Side-chain swaps in an antibody Fv designed against ferric uptake regulation protein

The target was ferric uptake regulation protein: MTRNVPRKNLQAVGLKVTQPRLSIFRVLAQSSERHLSADDIHLKLAADDNEIPLATIYRVLTQFEQAGLVTRHNFESGHSVFELDSGDHHDHMICIDTGEVIEFVNEDIERLQEEVVRSAGYELIDHSLVLYVRKRH

The starting Fv had a heavy chain (HC) and a light chain (LC), each numbered sequentially: VH: EVQLQQSGAELVKPGASVKLSCTASGFRIVTYQIHWVKQRPEQGLEWIGRISPILGETRYDPKFQGKATITADTSSNSAYLQVSSLTSEDTAVYYCARPHRLRRALEYWGQGTSVTVSS VL: DIQMTQTTSSLSASLGDRVTISCRASQDISKKLNWYQQKPDGTVKLLIYYASSLASGVPSRFSGSGSGTDYSLTISNLEQEDVATYFCQQNKSELLTFGGGTKLEIK

Co-folded model of the target and the binder:
Amino acid sequence: MTRNVPRKNLQAVGLKVTQPRLSIFRVLAQSSERHLSADDIHLKLAADDNEIPLATIYRVLTQFEQAGLVTRHNFESGHSVFELDSGDHHDHMICIDTGEVIEFVNEDIERLQEEVVRSAGYELIDHSLVLYVRKRH
Amino acid sequence: EVQLQQSGAELVKPGASVKLSCTASGFRIVTYQIHWVKQRPEQGLEWIGRISPILGETRYDPKFQGKATITADTSSNSAYLQVSSLTSEDTAVYYCARPHRLRRALEYWGQGTSVTVSS
Amino acid sequence: DIQMTQTTSSLSASLGDRVTISCRASQDISKKLNWYQQKPDGTVKLLIYYASSLASGVPSRFSGSGSGTDYSLTISNLEQEDVATYFCQQNKSELLTFGGGTKLEIK
């Protein structure tokens, strides 16, 4: 990732460039984990001697969500994770035993969702599907 | 209204490079992919590659790796295609396109930019 | 690399005809097949996505079908505005590929 991408992306959505926003954006962009909680981001920033209060991290993530830069997922009650919106649509499976997040797209599911919405007289704009799963033998 | 406006026709010499632009209106490119497609005279469509501007990540068809470079500038809401070491094989119309968010098909297309490589 | 073949490169038909354009993939693409129309002026439009679903604003005289490796686009009640070149395209792979195109003309 080039140095200018985070600054330009903040500017593109009308957010002032601040050090907390840059730092949080970089963690989301550079992490090998695609889905991060505010606590995950806090720990990663603290590990780089860049401690930002958790309340500030949550506030920045909410601003990013409102600006369309991130998507919030509430996979479990009271536990939110965030990812950058790269324009690739995908759905999620959550393994209930391990907490592993598995991204997937099934085009038959996508088609049926559109058909259901169209039959009701509407146009589908967006959706979110989460499947809670357990490993089979 | 969603539109992709491409830069004007180019006449260029062999061995040079050309940089084509694609400017979006009606949406912000930062959270969409922008694809580039080549069409040689009297030929079919060839996918060159795409960019995800939020991360600056690109993917190319192997035949264009090292030949084409796709970039984006989210502050100007524009994507770019650079084609290097031009030969007569690069004479073509070049399109930018944006997929539908859910359908993954290329729903919106620019008008195309004609590039002619001539000595 | 998934190769897409449109065996018929050119096709002539009369107004009101029913026309079918074929497309074959080199491997199963699980209906991840789109159809595009390119008008003579170069304008490109999406017609069909996911093998059979009509894109917004596309007339119902267009339809798509197929599965596995074999797909087709059907135009019922052919109109003058349907003069164009038609391309299939797979998005099963992240490396998108197009068919060679089928040019449709009115007699």

All structures and binding effects described here were computed, and none was measured.

The first step was HC I54->F, in CDR-H2. The isoleucine lay against target F25, L69, L84, D85 and S86, and its backbone hydrogen-bonded to N9. Predicted affinity decreased sharply, and the starting design remained the parent sequence. The variant could not be placed reliably on the target, perhaps because the ring was too bulky for this site.

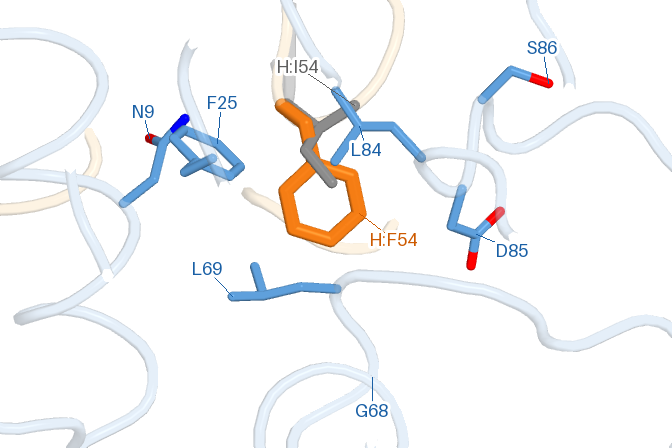
HC I54->F among target N9, F25, L69 and L84, with the old side chain in gray, the new one in orange and target residues in blue. Throughout, dashed lines are the polar contacts of just the one model drawn; the discussion ignores those that don't recur across predictions.

Step 2 combined HC R28->S + HC V30->T + LC S53->V. In CDR-H1, the arginine rested on target V13 and the valine on N9 and L69, while the CDR-L2 serine grazed R111. The set was predicted to be very harmful and was dropped. No dependable arrangement of the complex emerged. Lost nonpolar contact in CDR-H1 was a plausible cause, although no swap was isolated.

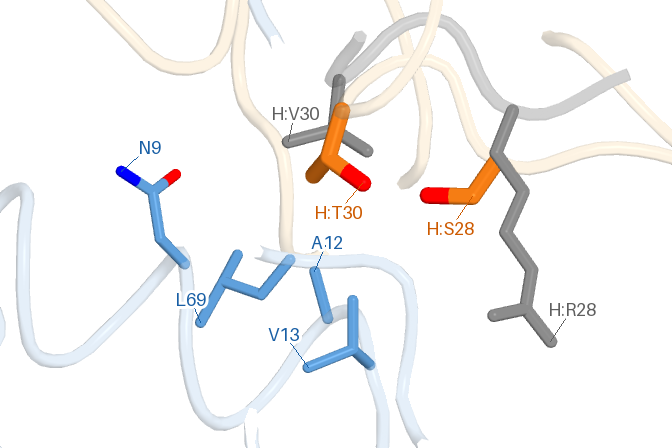
HC R28->S + HC V30->T beside target N9, A12, V13 and L69.

In step 3, LC Y50->W replaced a CDR-L2 tyrosine that met target E107, D108 and R111 and hydrogen-bonded to D108. The swap was predicted to boost binding and entered the parent sequence. Tryptophan spread over target E107, E110, R111 and E114. Its broader ring probably covered this helix well enough to offset the lost D108 bonds, a lost salt bridge from HC R104 to target E107, and the approach of LC K31 to the similarly charged target R111.

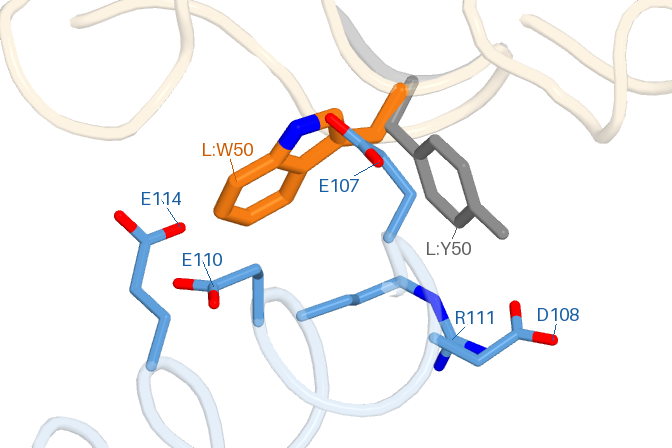
LC Y50->W against target E107, D108, E110, R111 and E114.

Step 4 tested HC I54->V + HC R101->A + LC W50->V. The isoleucine occupied the site around target F25 and L84, the CDR-H3 arginine paired with D85, and the tryptophan covered the helix from E107 to E114. This variant underperformed badly in silico and was discarded. Its binding geometry was uncertain. All three swaps shortened interface side chains, so the penalty may have come from any or all of them.

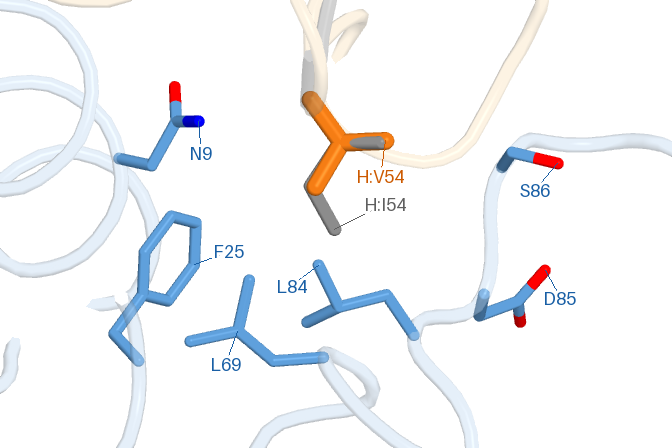
HC I54->V surrounded by target N9, F25, L69 and L84.

Step 5, LC S53->E, changed the serine that lightly brushed target R111. It was predicted to be neutral, and serine stayed. Glutamate lay along target R111 and formed a salt bridge with R118, but the cost of drawing these charges out of water may have cancelled their attraction.

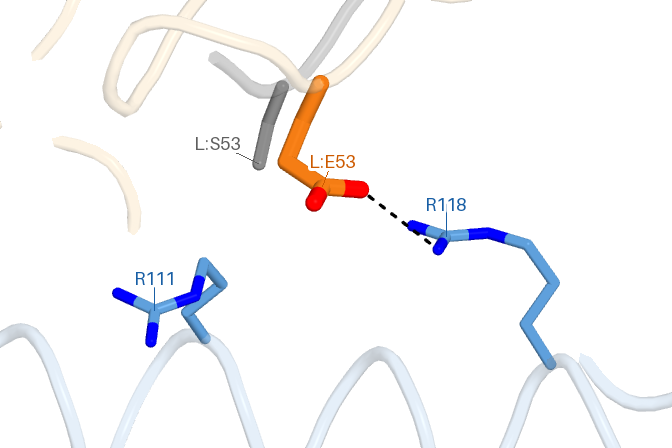
LC S53->E near target R111 and R118.

HC Y32->D + HC R101->T + LC S30->Y made up step 6. The CDR-H1 tyrosine skimmed target S86 and G87, the arginine bridged to D85, and the CDR-L1 serine just reached E107. Predicted affinity decreased, so the parent sequence stood. The aspartate stayed marginal, the new tyrosine found no lasting partner, and the threonine touched target H89 instead of D85. Nearby, HC I54 lost target L69, while HC T31 gained it and HC V30 gained A12. Losing the salt bridge and adding negative charge near an acidic loop could both have contributed.

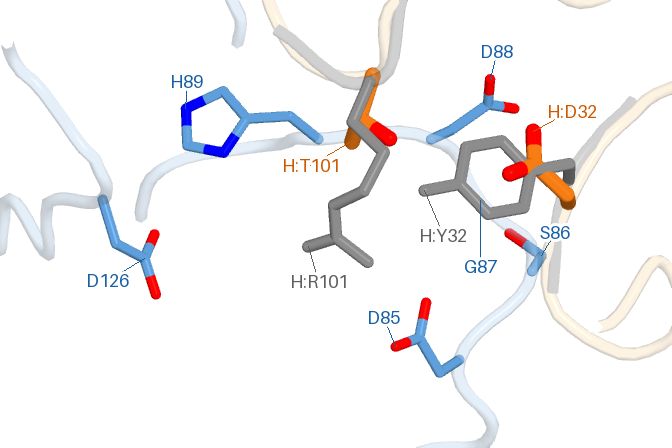
HC Y32->D + HC R101->T alongside target D85 to H89 and D126.

Step 7 introduced HC Q33->H + HC L55->I + HC R104->K, one swap in each HC CDR. The glutamine hydrogen-bonded to target D88, the leucine contacted M1, A29 and L84, and the arginine engaged D88 and the G87 backbone. The combination was predicted to be beneficial, and all three were carried forward. Both the histidine and HC S52 now hydrogen-bonded to the target S86 backbone, the lysine kept the D88 salt bridge, and the isoleucine retained only A29. The new backbone bonds may have outweighed the lost packing, which included HC I54 on target L69 and HC L102 on L124, but credit could not be divided.

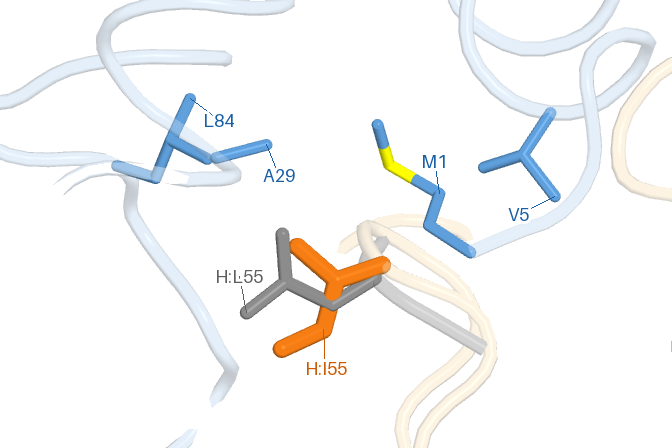
HC L55->I with target M1, V5, A29 and L84.

In step 8, HC R101->K exchanged the arginine that paired with target D85 and leaned on G87. Predicted affinity hardly moved, and arginine was retained. Lysine preserved both contacts and added a main-chain hydrogen bond with target H89, suggesting that either positive side chain could serve.

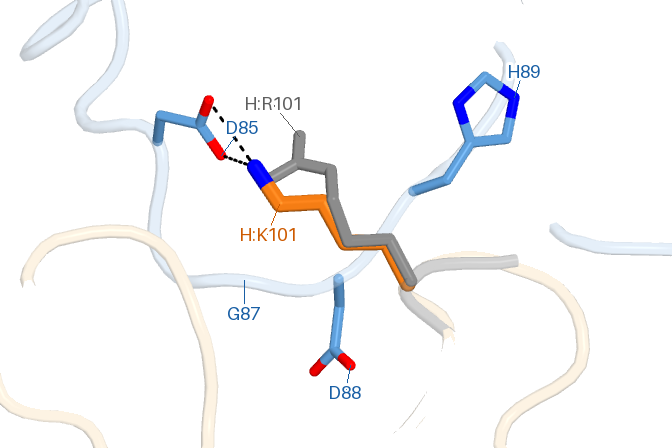
HC R101->K next to target D85, G87, D88 and H89.

Step 9 was HC R28->H + LC L54->M. In the parent model the arginine only grazed target A12, and the CDR-L2 leucine had no consistent contact. The pair was predicted to diminish binding and was set aside. Histidine likewise grazed target A12, and methionine scarcely reached R118, so the contacts did not explain the decline.

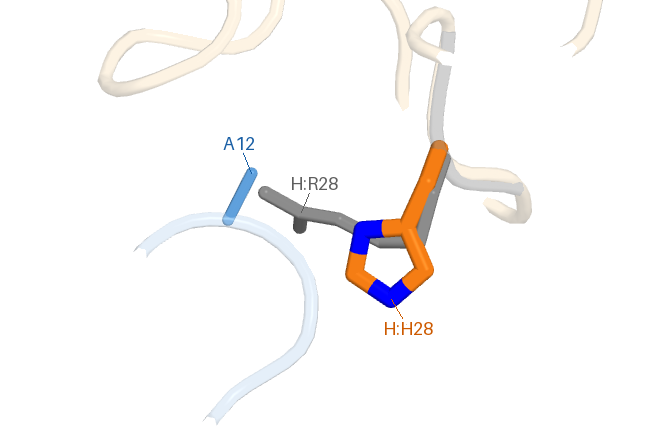
HC R28->H beside target A12.

Step 10, HC E107->Q, neutralized a CDR-H3 glutamate with no stable partner on the target. The swap was predicted to be harmless but brought no gain and was not kept. Glutamine also stayed clear of the target, which probably explained the indifference, although HC L102 gained contact with target L124 and HC K104 with H89.

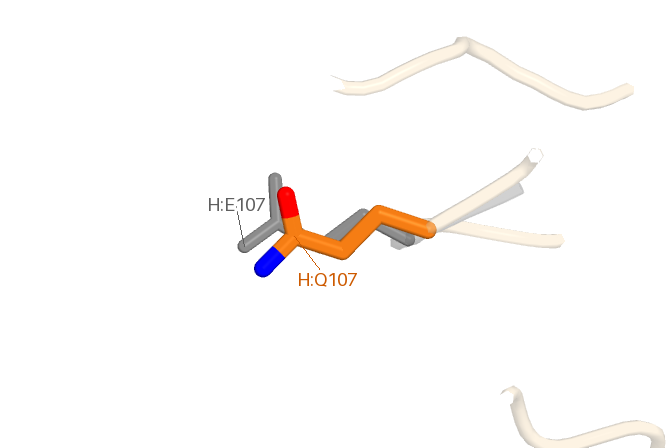
HC E107->Q, with no target residue near enough to be drawn.

Step 11 joined HC Y32->N + LC K32->T. The tyrosine made glancing contact with target G87, and the CDR-L1 lysine lay against E107. Predicted affinity increased greatly, and the variant became the parent sequence. The new residues kept much the same contacts, but HC H33 settled onto target G87 and D88 and HC I54 onto D85, while HC T31 lost its backbone bond to G87. Smaller side chains may have let this target loop seat more closely, though neither swap was tested alone.

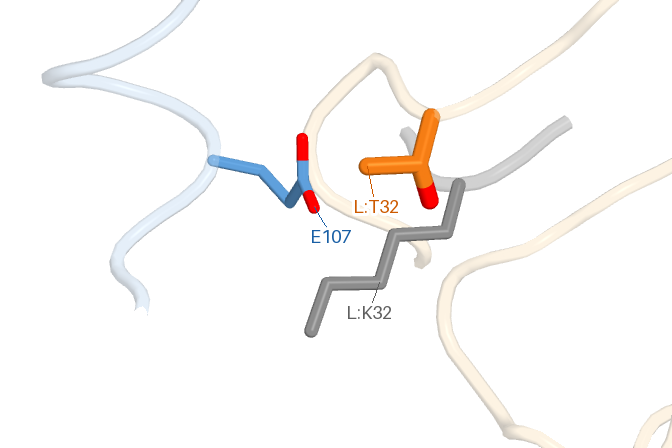
LC K32->T against target E107.

In step 12, HC R28->F replaced the arginine, which now rested on target V13. The computed effect on binding was negligible, and the parent sequence was unchanged. Phenylalanine merely brushed target A12, implying that the V13 contact counted for little.

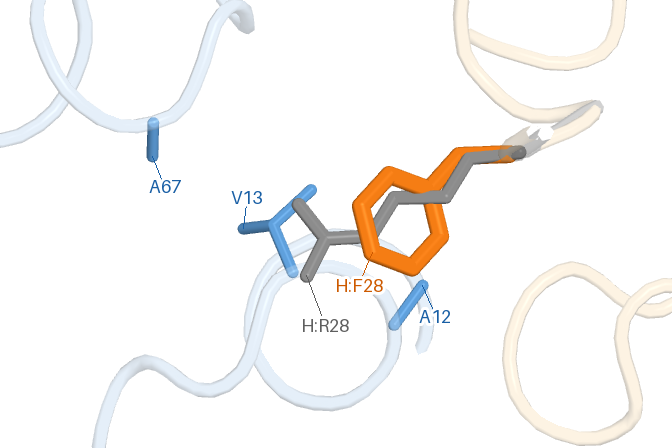
HC R28->F near target A12, V13 and A67.

Step 13, HC I55->L + HC K104->R, restored two starting residues. The isoleucine touched target M1 and A29, and the lysine by then only skirted H89 and E107. The reversal was predicted to be neutral and was not adopted. Leucine reached target F25, A29 and L84, and arginine formed a salt bridge with E107. This pointed to HC H33 as the likelier source of the gain in step 7, although the background had since changed.

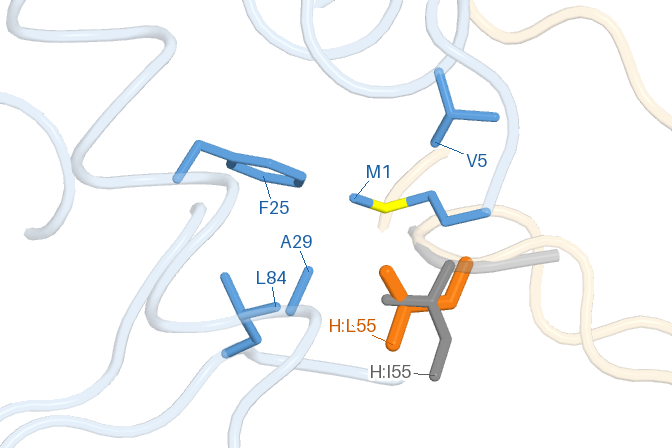
HC I55->L among target M1, V5, F25, A29 and L84.

Step 14 applied HC V30->H to the valine lying against target N9 and L69. It was predicted to be strongly deleterious, and valine stayed. Histidine shifted to target V13, while HC H33 lost its contact with D88 and HC S75 with K8. The larger, more polar ring apparently did not fit the valine's place and disturbed its neighbours.

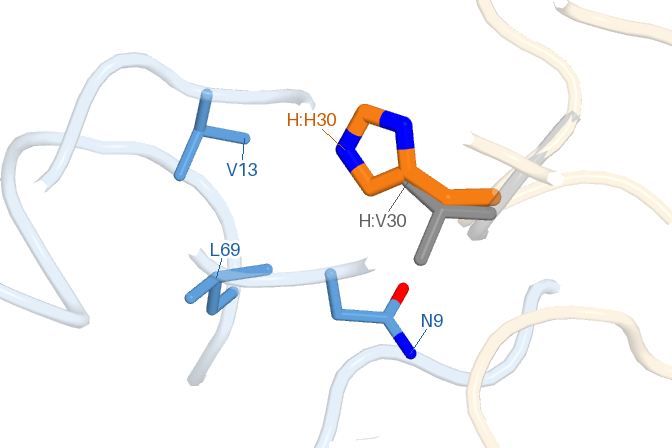
HC V30->H with target N9, V13 and L69.

Step 15 paired HC R28->Q + HC L102->N. The arginine contacted target V13, and the CDR-H3 leucine sat on H89 and L124. The variant matched the parent sequence in silico and did not replace it. Glutamine hydrogen-bonded to the target A12 backbone, asparagine bonded to H89 and E110, and HC R101 gained contact with H89. These polar interactions may have roughly repaid the lost hydrophobic packing.

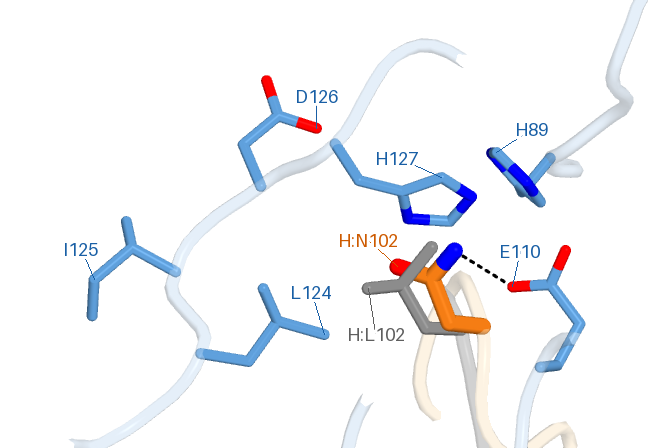
HC L102->N beside target H89, E110, L124 and D126.

The best design came from step 11 and far outperformed the starting Fv in silico, with a confidently modelled interface. It carried HC Y32->N + HC Q33->H + HC L55->I + HC R104->K + LC K32->T + LC Y50->W.

Its sequence was: VH: EVQLQQSGAELVKPGASVKLSCTASGFRIVTNHIHWVKQRPEQGLEWIGRISPIIGETRYDPKFQGKATITADTSSNSAYLQVSSLTSEDTAVYYCARPHRLRKALEYWGQGTSVTVSS VL: DIQMTQTTSSLSASLGDRVTISCRASQDISKTLNWYQQKPDGTVKLLIYWASSLASGVPSRFSGSGSGTDYSLTISNLEQEDVATYFCQQNKSELLTFGGGTKLEIK

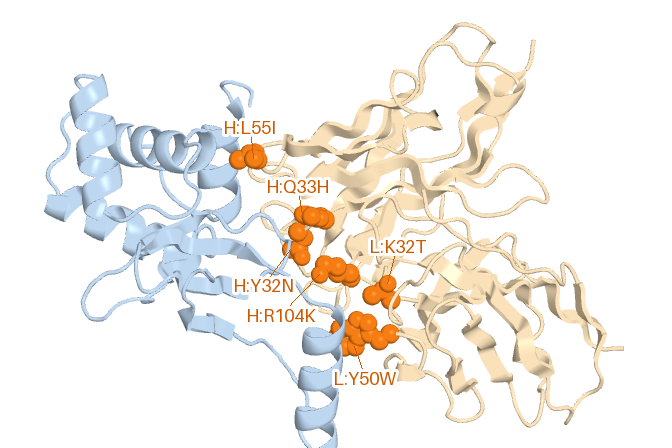
The whole final complex, with the target in pale blue, the binder in pale orange and side chains that differ from the start as orange spheres.

Taken together, the predictions favored a binder that engaged three parts of the target. At the largely nonpolar patch around target F25, L69 and L84, they favored branched aliphatic side chains, HC I54 and HC V30. Along the acidic target loop from D85 to H89, they favored arginine or lysine at HC 101 to pair with D85 and, less certainly, histidine at HC 33 to bond to the S86 backbone. On the target helix from E107 to E114, they favored a broad aromatic ring, LC W50. Small neutral polar residues at HC 32 and LC 32 were strongly favored as a pair.

HC 28, HC 55, HC 102, HC 104 and LC 53 tolerated some variation, and new salt bridges or hydrogen bonds there brought no clear predicted gain. The clearest things to avoid were rings in place of HC V30 or HC I54. Combined swaps also argued against shortening several central side chains at once, or shifting the charge toward negative opposite target D85 and D88.